A binder at this site must make close contact with a helical surface rich in alanine, serine, threonine and glycine, whose small side chains offer little to grip, while also accommodating the methionines and charged groups nearby. The target is an HTH iclR-type domain-containing protein from Acrocarpospora pleiomorpha, and the binder is a 73-residue minibinder. All structures and outcomes described here are computed, and none has been confirmed by experiment.

Target sequence: MEKAIAILRIVLTAEDPPTPTQLAARVGISRASVYRLLEALERTGALQRSGRRTIAGPLFRDLQVRPPLNSRLITAAIGPMRRLRGAANGESVGLYVPVNSAEFTCVESLAALHPLGYSETLHQPIPIRAGATSMVFLTALRHRHGYEGLDRALRGLLNNPTAATLSAMTGAIEKTIRDRYCISRGQRIPGSTAVSAAVTWGETHEPQAAITLSGPTSRFSPHPHIGAVLEAAQAISQAAR

Starting binder sequence: MYFESLADLVERIERKVEERGFPPDEVEKLRRFAERLREKADDDDSLEIVNAVQEGEKELGLDPELVDLVFED

In silico complex, binder last:
């Protein structure tokens, strides 16, 4: 499974279509194994032959008939994000999605309207560690594993946590679920205060994105804006369905 | 197990110190930890609780095994 996905990634991202020999060298398996994996990937339509080279197959044409999830999400979010920034005296608003079990990324950002405002870089992976946005994604562990499985899930994510840290993290996660938002003060970016809320859609209650309002702690108080952040999260959640 | 406030965590640390009879140097570290957490008790934002715990453990050089004993039933 992992080798088939590695081959697929190489083919889909290569500037020049690779040969089976080049694939074998890059994934560290025999040419016979590469041939078997390519044959399986061709049967699904994920890859196809073009002469002696391998290219993307017709499966991706069918997938492209529907907009990517992030495109629909971003389209649904722009209006709510603009309203939130306006309601928050022009402070920064970011929209974030998971990349994998340990990282998230910004997929849309409205920079602060102030000269010294925070500006988020799009599409860079951000570790799930501390901060309001991270906490929204950590609530997914609680939804996925339940209360009893949360300890093991956090130990897999955190670097050798103490029992006190795990208990405090669990408390923060439960409170964020109950409150539907999380506030942070300097945990990810010193001197920055943020408030974040989960965006959910479909049949799951697990957070699938996060909307975060942030600004410099010296001028930004998050509490008056909690309602606006929750309204933005709800509007995006409903529109992205 | 989790905590809704630093005050609840402080209370547990102080109770466990009395109940379990830790060696004197460990009692000293745990009481200093409780004192550091008490200084932060006015901030009940959930992430400030996590910060206070981690900072206190680092500043006092708490052994994770000692901390685990505080959390045993």
């Amino acid at each position: 499974m992992e080798k088939a996905i590695a081959i697929l990634r190489i083919v889909l991202t290569a500037e020049d279509p690779p040969t089976p020999t080049q694939l074998a060298a890059r994934v560290g398996i025999s040419r016979a194994s590469v041939y078997r994996l390519l044959e399986a990937l061709e049967r699904t339509g994920a890859l196809q032959r073009s002469g002696r080279r391998t290219i993307a197959g017709p499966l991706f044409r069918d997938l492209q008939v529907r907009p990517p999830l992030n495109s629909r999400l971003i389209t649904a979010a722009i209006g709510p994000m603009r309203r939130l920034r306006g309601a928050a005296n022009g402070e920064s608003v970011g929209l974030y999605v998971p990349v994998n079990s340990a990282e998230f990324t910004c997929v849309e950002s409205l920079a602060a309207l102030h000269p010294l405002g925070y500006s988020e870089t799009l599409h860079q992976p951000i570790p799930i560690r501390a901060g309001a946005t991270s906490m929204v994604f950590l609530t997914a562990l609680r939804h996925r594993h339940g209360y009893e499985g949360l300890d093991r899930a956090l130990r897999g994510l955190l670097n050798n946590p103490t029992a006190a840290t795990l208990s405090a993290m669990t408390g923060a996660i439960e409170k964020t679920i109950r409150d539907r938002y999380c506030i942070s003060r300097g945990q990810r970016i010193p001197g920055s205060t943020a408030v974040s809320a989960a965006v959910t859609w479909g049949e799951t209650h697990e957070p699938q994105a996060a909307i975060t309002l942030s600004g410099p702690t010296s001028r930004f108080s998050p509490h008056p804006h909690i309602g606006a952040v929750l309204e933005a999260a709800q509007a995006i959640s409903q529109a992205a369905r | 197990m989790y905590f809704e406030s630093l005050a609840d965590l402080v209370e547990r640390i102080e109770r466990k110190v009395e109940e379990r009879g830790f060696p004197p140097d460990e009692v000293e570290k745990l009481r200093r930890f409780a004192e550091r957490l008490r200084e932060k008790a006015d901030d009940d934002d959930s992430l400030e609780i996590v910060n206070a715990v981690q900072e206190g453990e680092k500043e006092l050089g708490l052994d994770p095994e000692l901390v685990d004993l505080v959390f045993e039933d």

In the starting model, binder helix 3 runs along the target helix that begins at A163 and also reaches the strand containing C182 to R185. Binder helix 4 meets the start of that target helix, and the binder's N-terminal loop lies against target Y147 and S167. Each mutation is made in the best design so far, termed the reference, and is compared with it. The starting design is the first reference.

Trial 1 introduces M1→L, following which predicted binding to the target is essentially unaltered. Binder M1 hydrogen-bonds to target Y147 and S167 through its backbone, and leucine does the same. Main-chain bonds need no particular side chain, which probably explains the tolerance. The reference keeps M1.

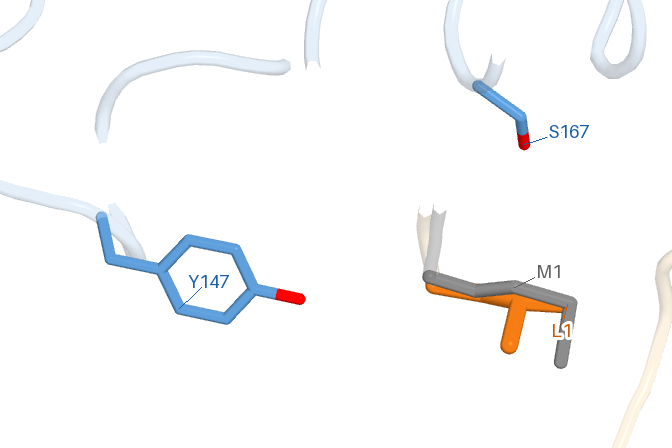
Binder mutation M1→L is shown beside target Y147 and S167, with the old side chain in gray, the new one in orange and target residues in blue. Here and below, any dashes link polar atoms that lie close in one sampled model; the text follows the consensus of the predictions, so the two can differ.

In trial 2, the E57→M variant is predicted to perform worse against the target than the reference. E57, in binder helix 3, rests against target T162 and hydrogen-bonds to both T162 and T165. Methionine keeps the packing but forms neither bond, and binder V67 also loses touch with T162. A thioether is a much poorer acceptor than a carboxylate, so it is likely a poorer partner for these threonines.

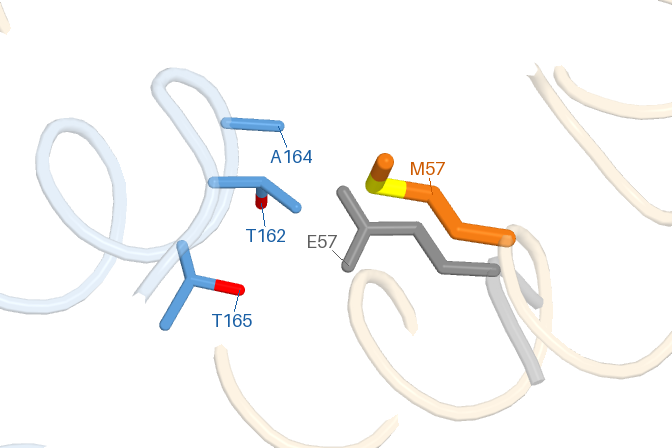
Binder mutation E57→M is shown with target T162, A164 and T165.

Given V50→A in trial 3, the variant is expected to fall far short of the reference in binding the target. V50, in binder helix 3, sits against target A168 and M169. With alanine, the binder cannot be placed reliably, so no new contacts can be assigned. The branched valine presumably fills a nonpolar space that a lone methyl group leaves open.

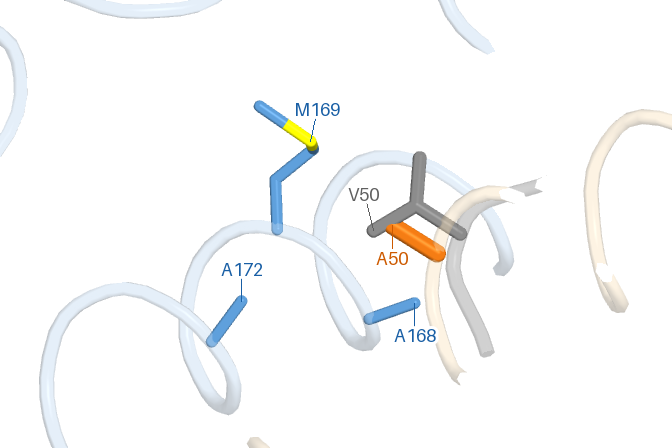
Binder mutation V50→A is shown with target A168, M169 and A172.

Following Q54→E in trial 4, modelled binding is reduced. Glutamine and glutamate at this helix 3 position both lie against target T165, although the variant loses the contact between binder V67 and target T162. The two side chains are nearly the same shape, so the penalty may come from bringing a charge into the interface without a compensating partner.

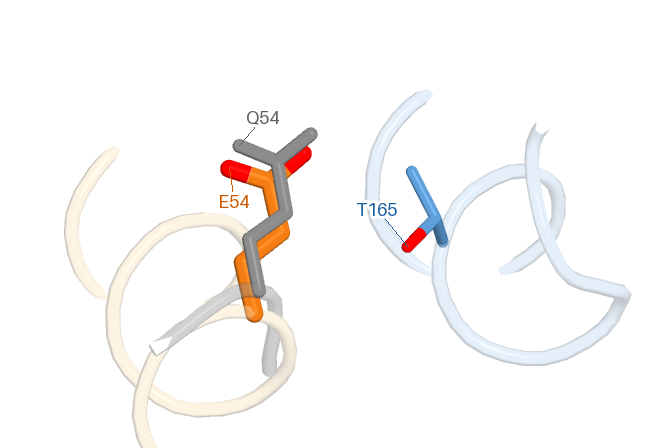
Binder mutation Q54→E is shown with target T165.

In trial 5, the D44→T variant performs about on par with the reference in the prediction. This binder loop residue only grazes target K175, whether it is aspartate or threonine. Its charge therefore seems to contribute little, and the mutation is not carried forward.

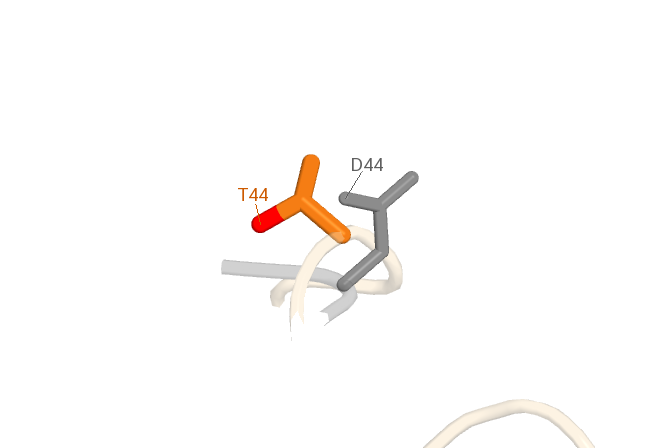
Binder mutation D44→T is shown with no target residue near enough to be drawn.

Given F3→W in trial 6, the variant is expected to bind less well than the reference. F3, in the binder's N-terminal loop, contacts target S167, and the larger indole reaches A168 as well. At the same time, P64 and V67 of binder helix 4 both separate from target T162. The added bulk may shift the binder enough to outweigh the local gain.

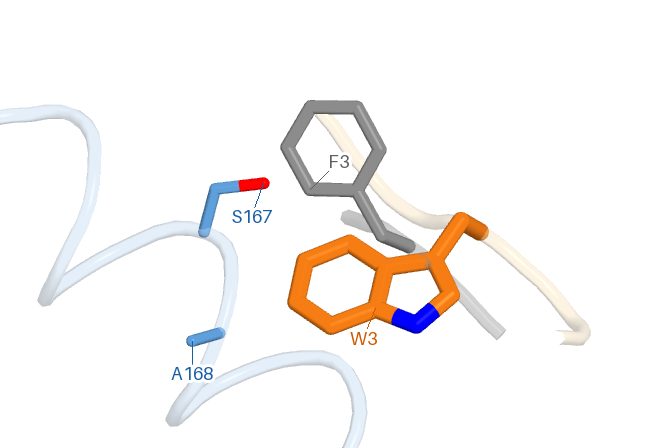
Binder mutation F3→W is shown with target S167 and A168.

Following L47→R in trial 7, predicted binding is sharply reduced. L47, near the start of binder helix 3, nestles among target G131, M135, C182 and S184. The arginine variant yields no trustworthy model of the complex. A likely reason is that this uncharged pocket cannot repay the cost of stripping water from a long, positively charged side chain.

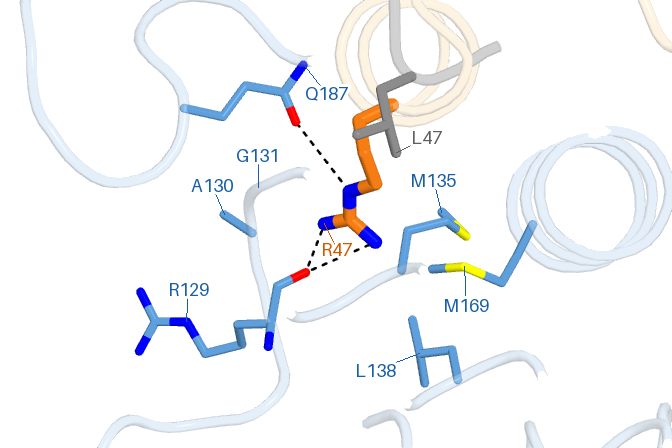
Binder mutation L47→R is shown with target residues including R129, G131, M135, M169 and Q187.

In trial 8, the E57→L variant is computed to perform worse than the reference. Like methionine, leucine touches target T162 but cannot reproduce the hydrogen bonds to T162 and T165. Packing also changes elsewhere: binder I49 and D68 gain it with target A168 and A163, whereas binder F3, S46 and Q54 lose it with target S167, A172 and T165, respectively. The shared result of both nonpolar replacements points to the value of the glutamate's polar contacts.

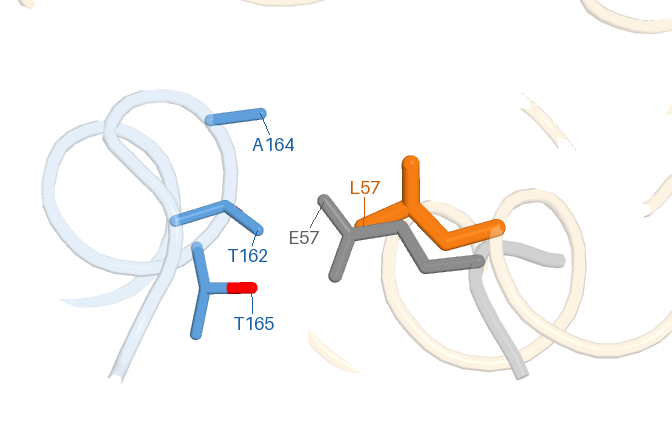
Binder mutation E57→L is shown with target T162, A164 and T165.

Given L47→E in trial 9, the variant is expected to fall short of the reference in binding. Glutamate gives up the leucine's contacts with target G131, M135, C182 and S184 and merely brushes I183. Binder D44 gains a salt bridge to target R185, while binder V67 parts from target T162. Together with the arginine result, this suggests that the pocket disfavors charge of either sign.

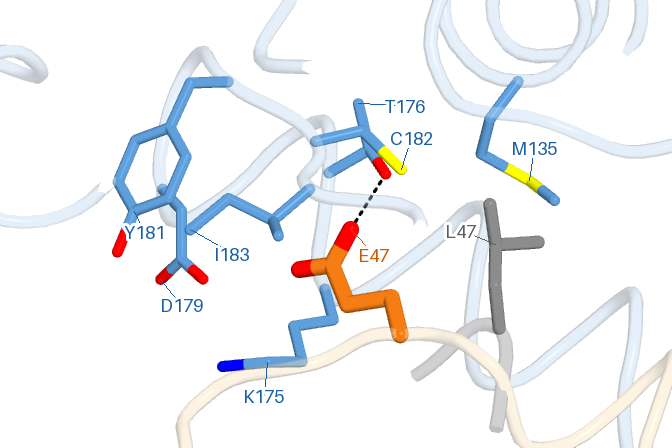
Binder mutation L47→E is shown with target residues including M135, K175, C182 and I183.

Following L47→F in trial 10, modelled binding is about the same. Phenylalanine keeps contact with target G131 and M135 and exchanges C182 and S184 for A130, M169 and Q187. Binder D44 gains a hydrogen bond to target H223, while binder D45 loses its salt bridge to target R185 and binder V67 its contact with T162. The pocket appears to accept hydrophobic side chains of different shapes. The reference retains leucine.

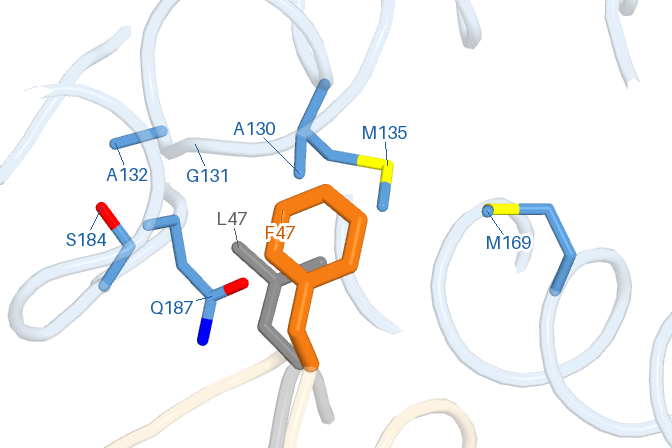
Binder mutation L47→F is shown with target residues including A130, G131, M135, M169 and Q187.

In trial 11, the S46→I variant is predicted to perform worse than the reference. S46 begins binder helix 3 and lies against target A172 and K175. Isoleucine meets the same residues, but binder P64 and V67 lose contact with target T162. The local contacts do not explain the decline, though a bulky β-branched residue might alter how the helix is seated.

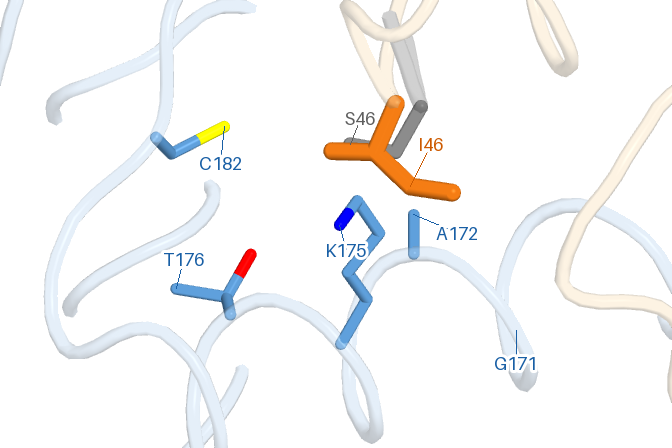
Binder mutation S46→I is shown with target G171, A172, K175, T176 and C182.

Given V53→A in trial 12, the variant is expected to trail the reference in binding. V53, in binder helix 3, covers target A164, whereas alanine scarcely reaches A164 or A168. Binder F33 now contacts A164, and binder D44 takes over the salt bridge to target R185 from D45 and bonds to H223. Binder M1 and Y2 lose their contacts with target Y147 and G171, respectively. Opposite so small a target residue, the binder probably has to supply the bulk itself.

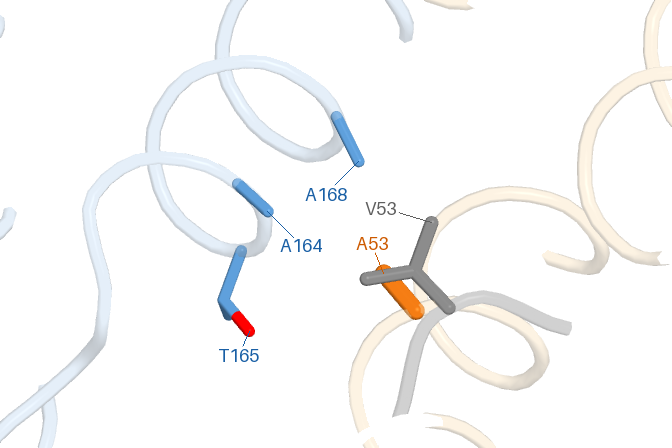
Binder mutation V53→A is shown with target A164, T165 and A168.

Following S46→E in trial 13, computed binding is reduced. Glutamate preserves the packing against target A172 and K175 and adds a salt bridge to K175, but it also comes close to the negatively charged target D179. Repulsion may cancel the benefit of the new ion pair. Since isoleucine also does poorly, limited room could contribute as well.

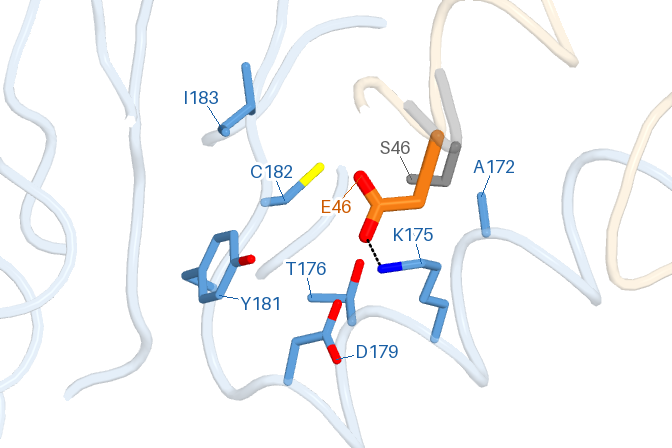
Binder mutation S46→E is shown with target residues including A172, K175 and D179.

In trial 14, the D45→E variant is predicted to perform better against the target than the reference. D45, in the binder loop preceding helix 3, forms a salt bridge with target R185. Glutamate maintains it, lies against target I183 and hydrogen-bonds to target H223. The extra methylene apparently extends the reach of the side chain without changing its charge. This variant becomes the reference.

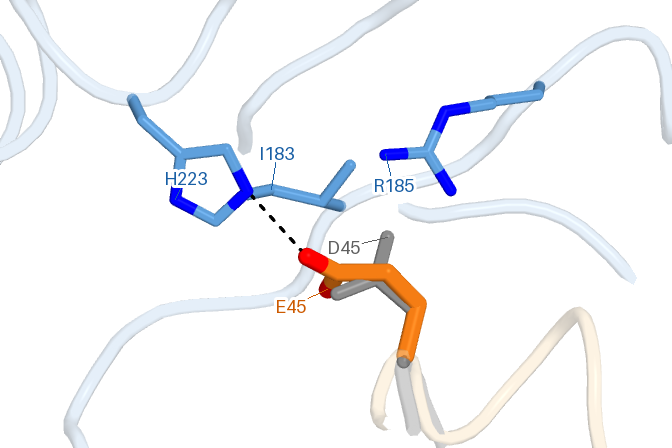
Binder mutation D45→E is shown with target I183, R185 and H223.

Given E57→F in trial 15, the variant is expected to bind far less well than the reference. In this reference, binder E57 packs against and hydrogen-bonds to target T162. The position of the phenylalanine variant on the target is too uncertain for its contacts to be interpreted. Like methionine and leucine, phenylalanine lacks the carboxylate, and its rigid ring may be harder still to accommodate.

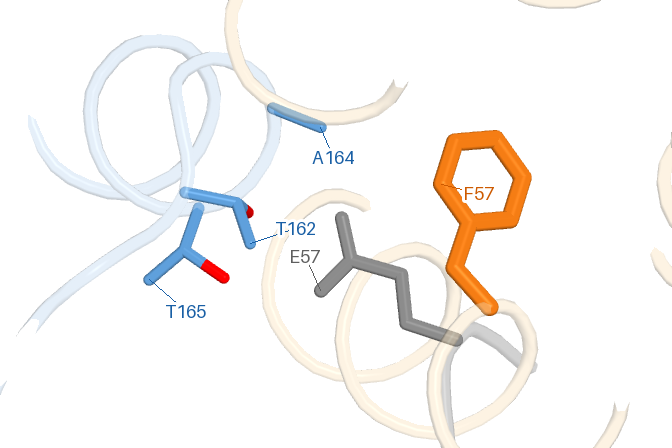
The binder's E57→F variant is overlaid on the pose of the earlier design, with target T162, A164 and T165.

Following F71→I in trial 16, predicted binding is greatly reduced. F71, in binder helix 4, spans target A163, A164 and S167, while isoleucine reaches only the alanines. The drop is large for so modest a change in contacts, but a broad aromatic ring plausibly covers these small residues better than a shorter, branched chain can.

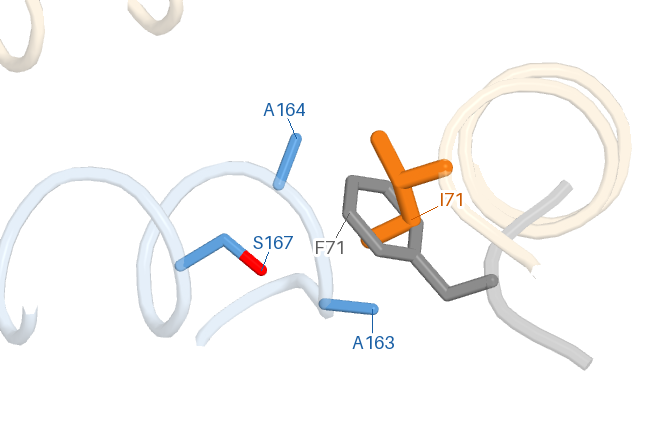
Binder mutation F71→I is shown with target A163, A164 and S167.

In trial 17, the S46→P variant is predicted to outperform the reference. With E45 in place, binder S46 contacts only target A172, whereas proline contacts both A172 and K175. Isoleucine and glutamate reach those residues too, in the starting background, so this packing alone is unlikely to explain the gain. Proline is compact and well suited to the first turn of a helix, where it may fix the backbone in a favorable conformation. The mutation is retained.

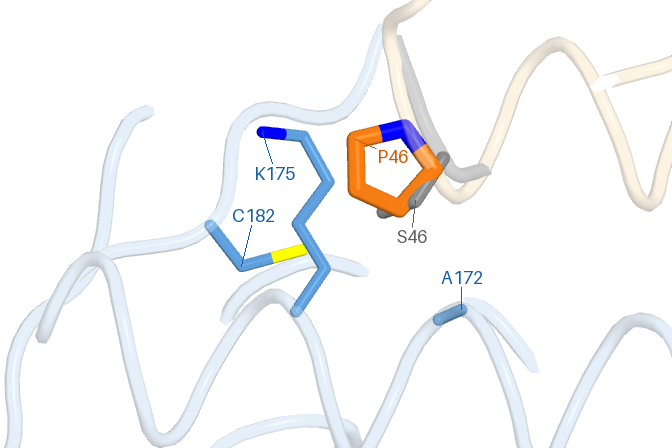
Binder mutation S46→P is shown with target A172, K175 and C182.

The best design overall is D45→E/S46→P, which is predicted to bind far better than the starting design and has a confidently modelled interface. In that model, binder E45 keeps its contacts with target I183 and H223, although the salt bridge to R185 is no longer present. Binder E4 now touches target G171 and pairs with target R178.

Final binder sequence: MYFESLADLVERIERKVEERGFPPDEVEKLRRFAERLREKADDDEPLEIVNAVQEGEKELGLDPELVDLVFED

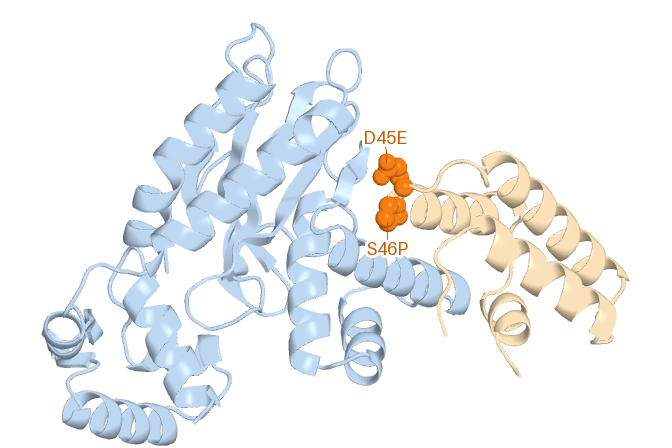
The whole final complex is shown with the target in pale blue, the binder in pale orange and the side chains introduced by D45→E/S46→P as orange spheres.

For this target, the predictions favor a binder whose helix 3 presents a hydrophobic face: leucine or phenylalanine at position 47 for the pocket around target G131 and M135, and valine rather than alanine at 50 and 53 against target A168, M169 and A164. They also favor phenylalanine at binder position 71, covering target A163, A164 and S167. Polar contacts flank this core, with glutamate at 57 bonding to target T162 and glutamate at 45 reaching target I183 and H223, while proline at 46 starts the helix. Binder positions 1 and 44 tolerate the replacements tried. The changes to avoid are a charge at 47, truncation at 50 or 53, a nonpolar residue at 57, glutamate at 54, isoleucine or glutamate at 46, isoleucine at 71 and tryptophan at 3.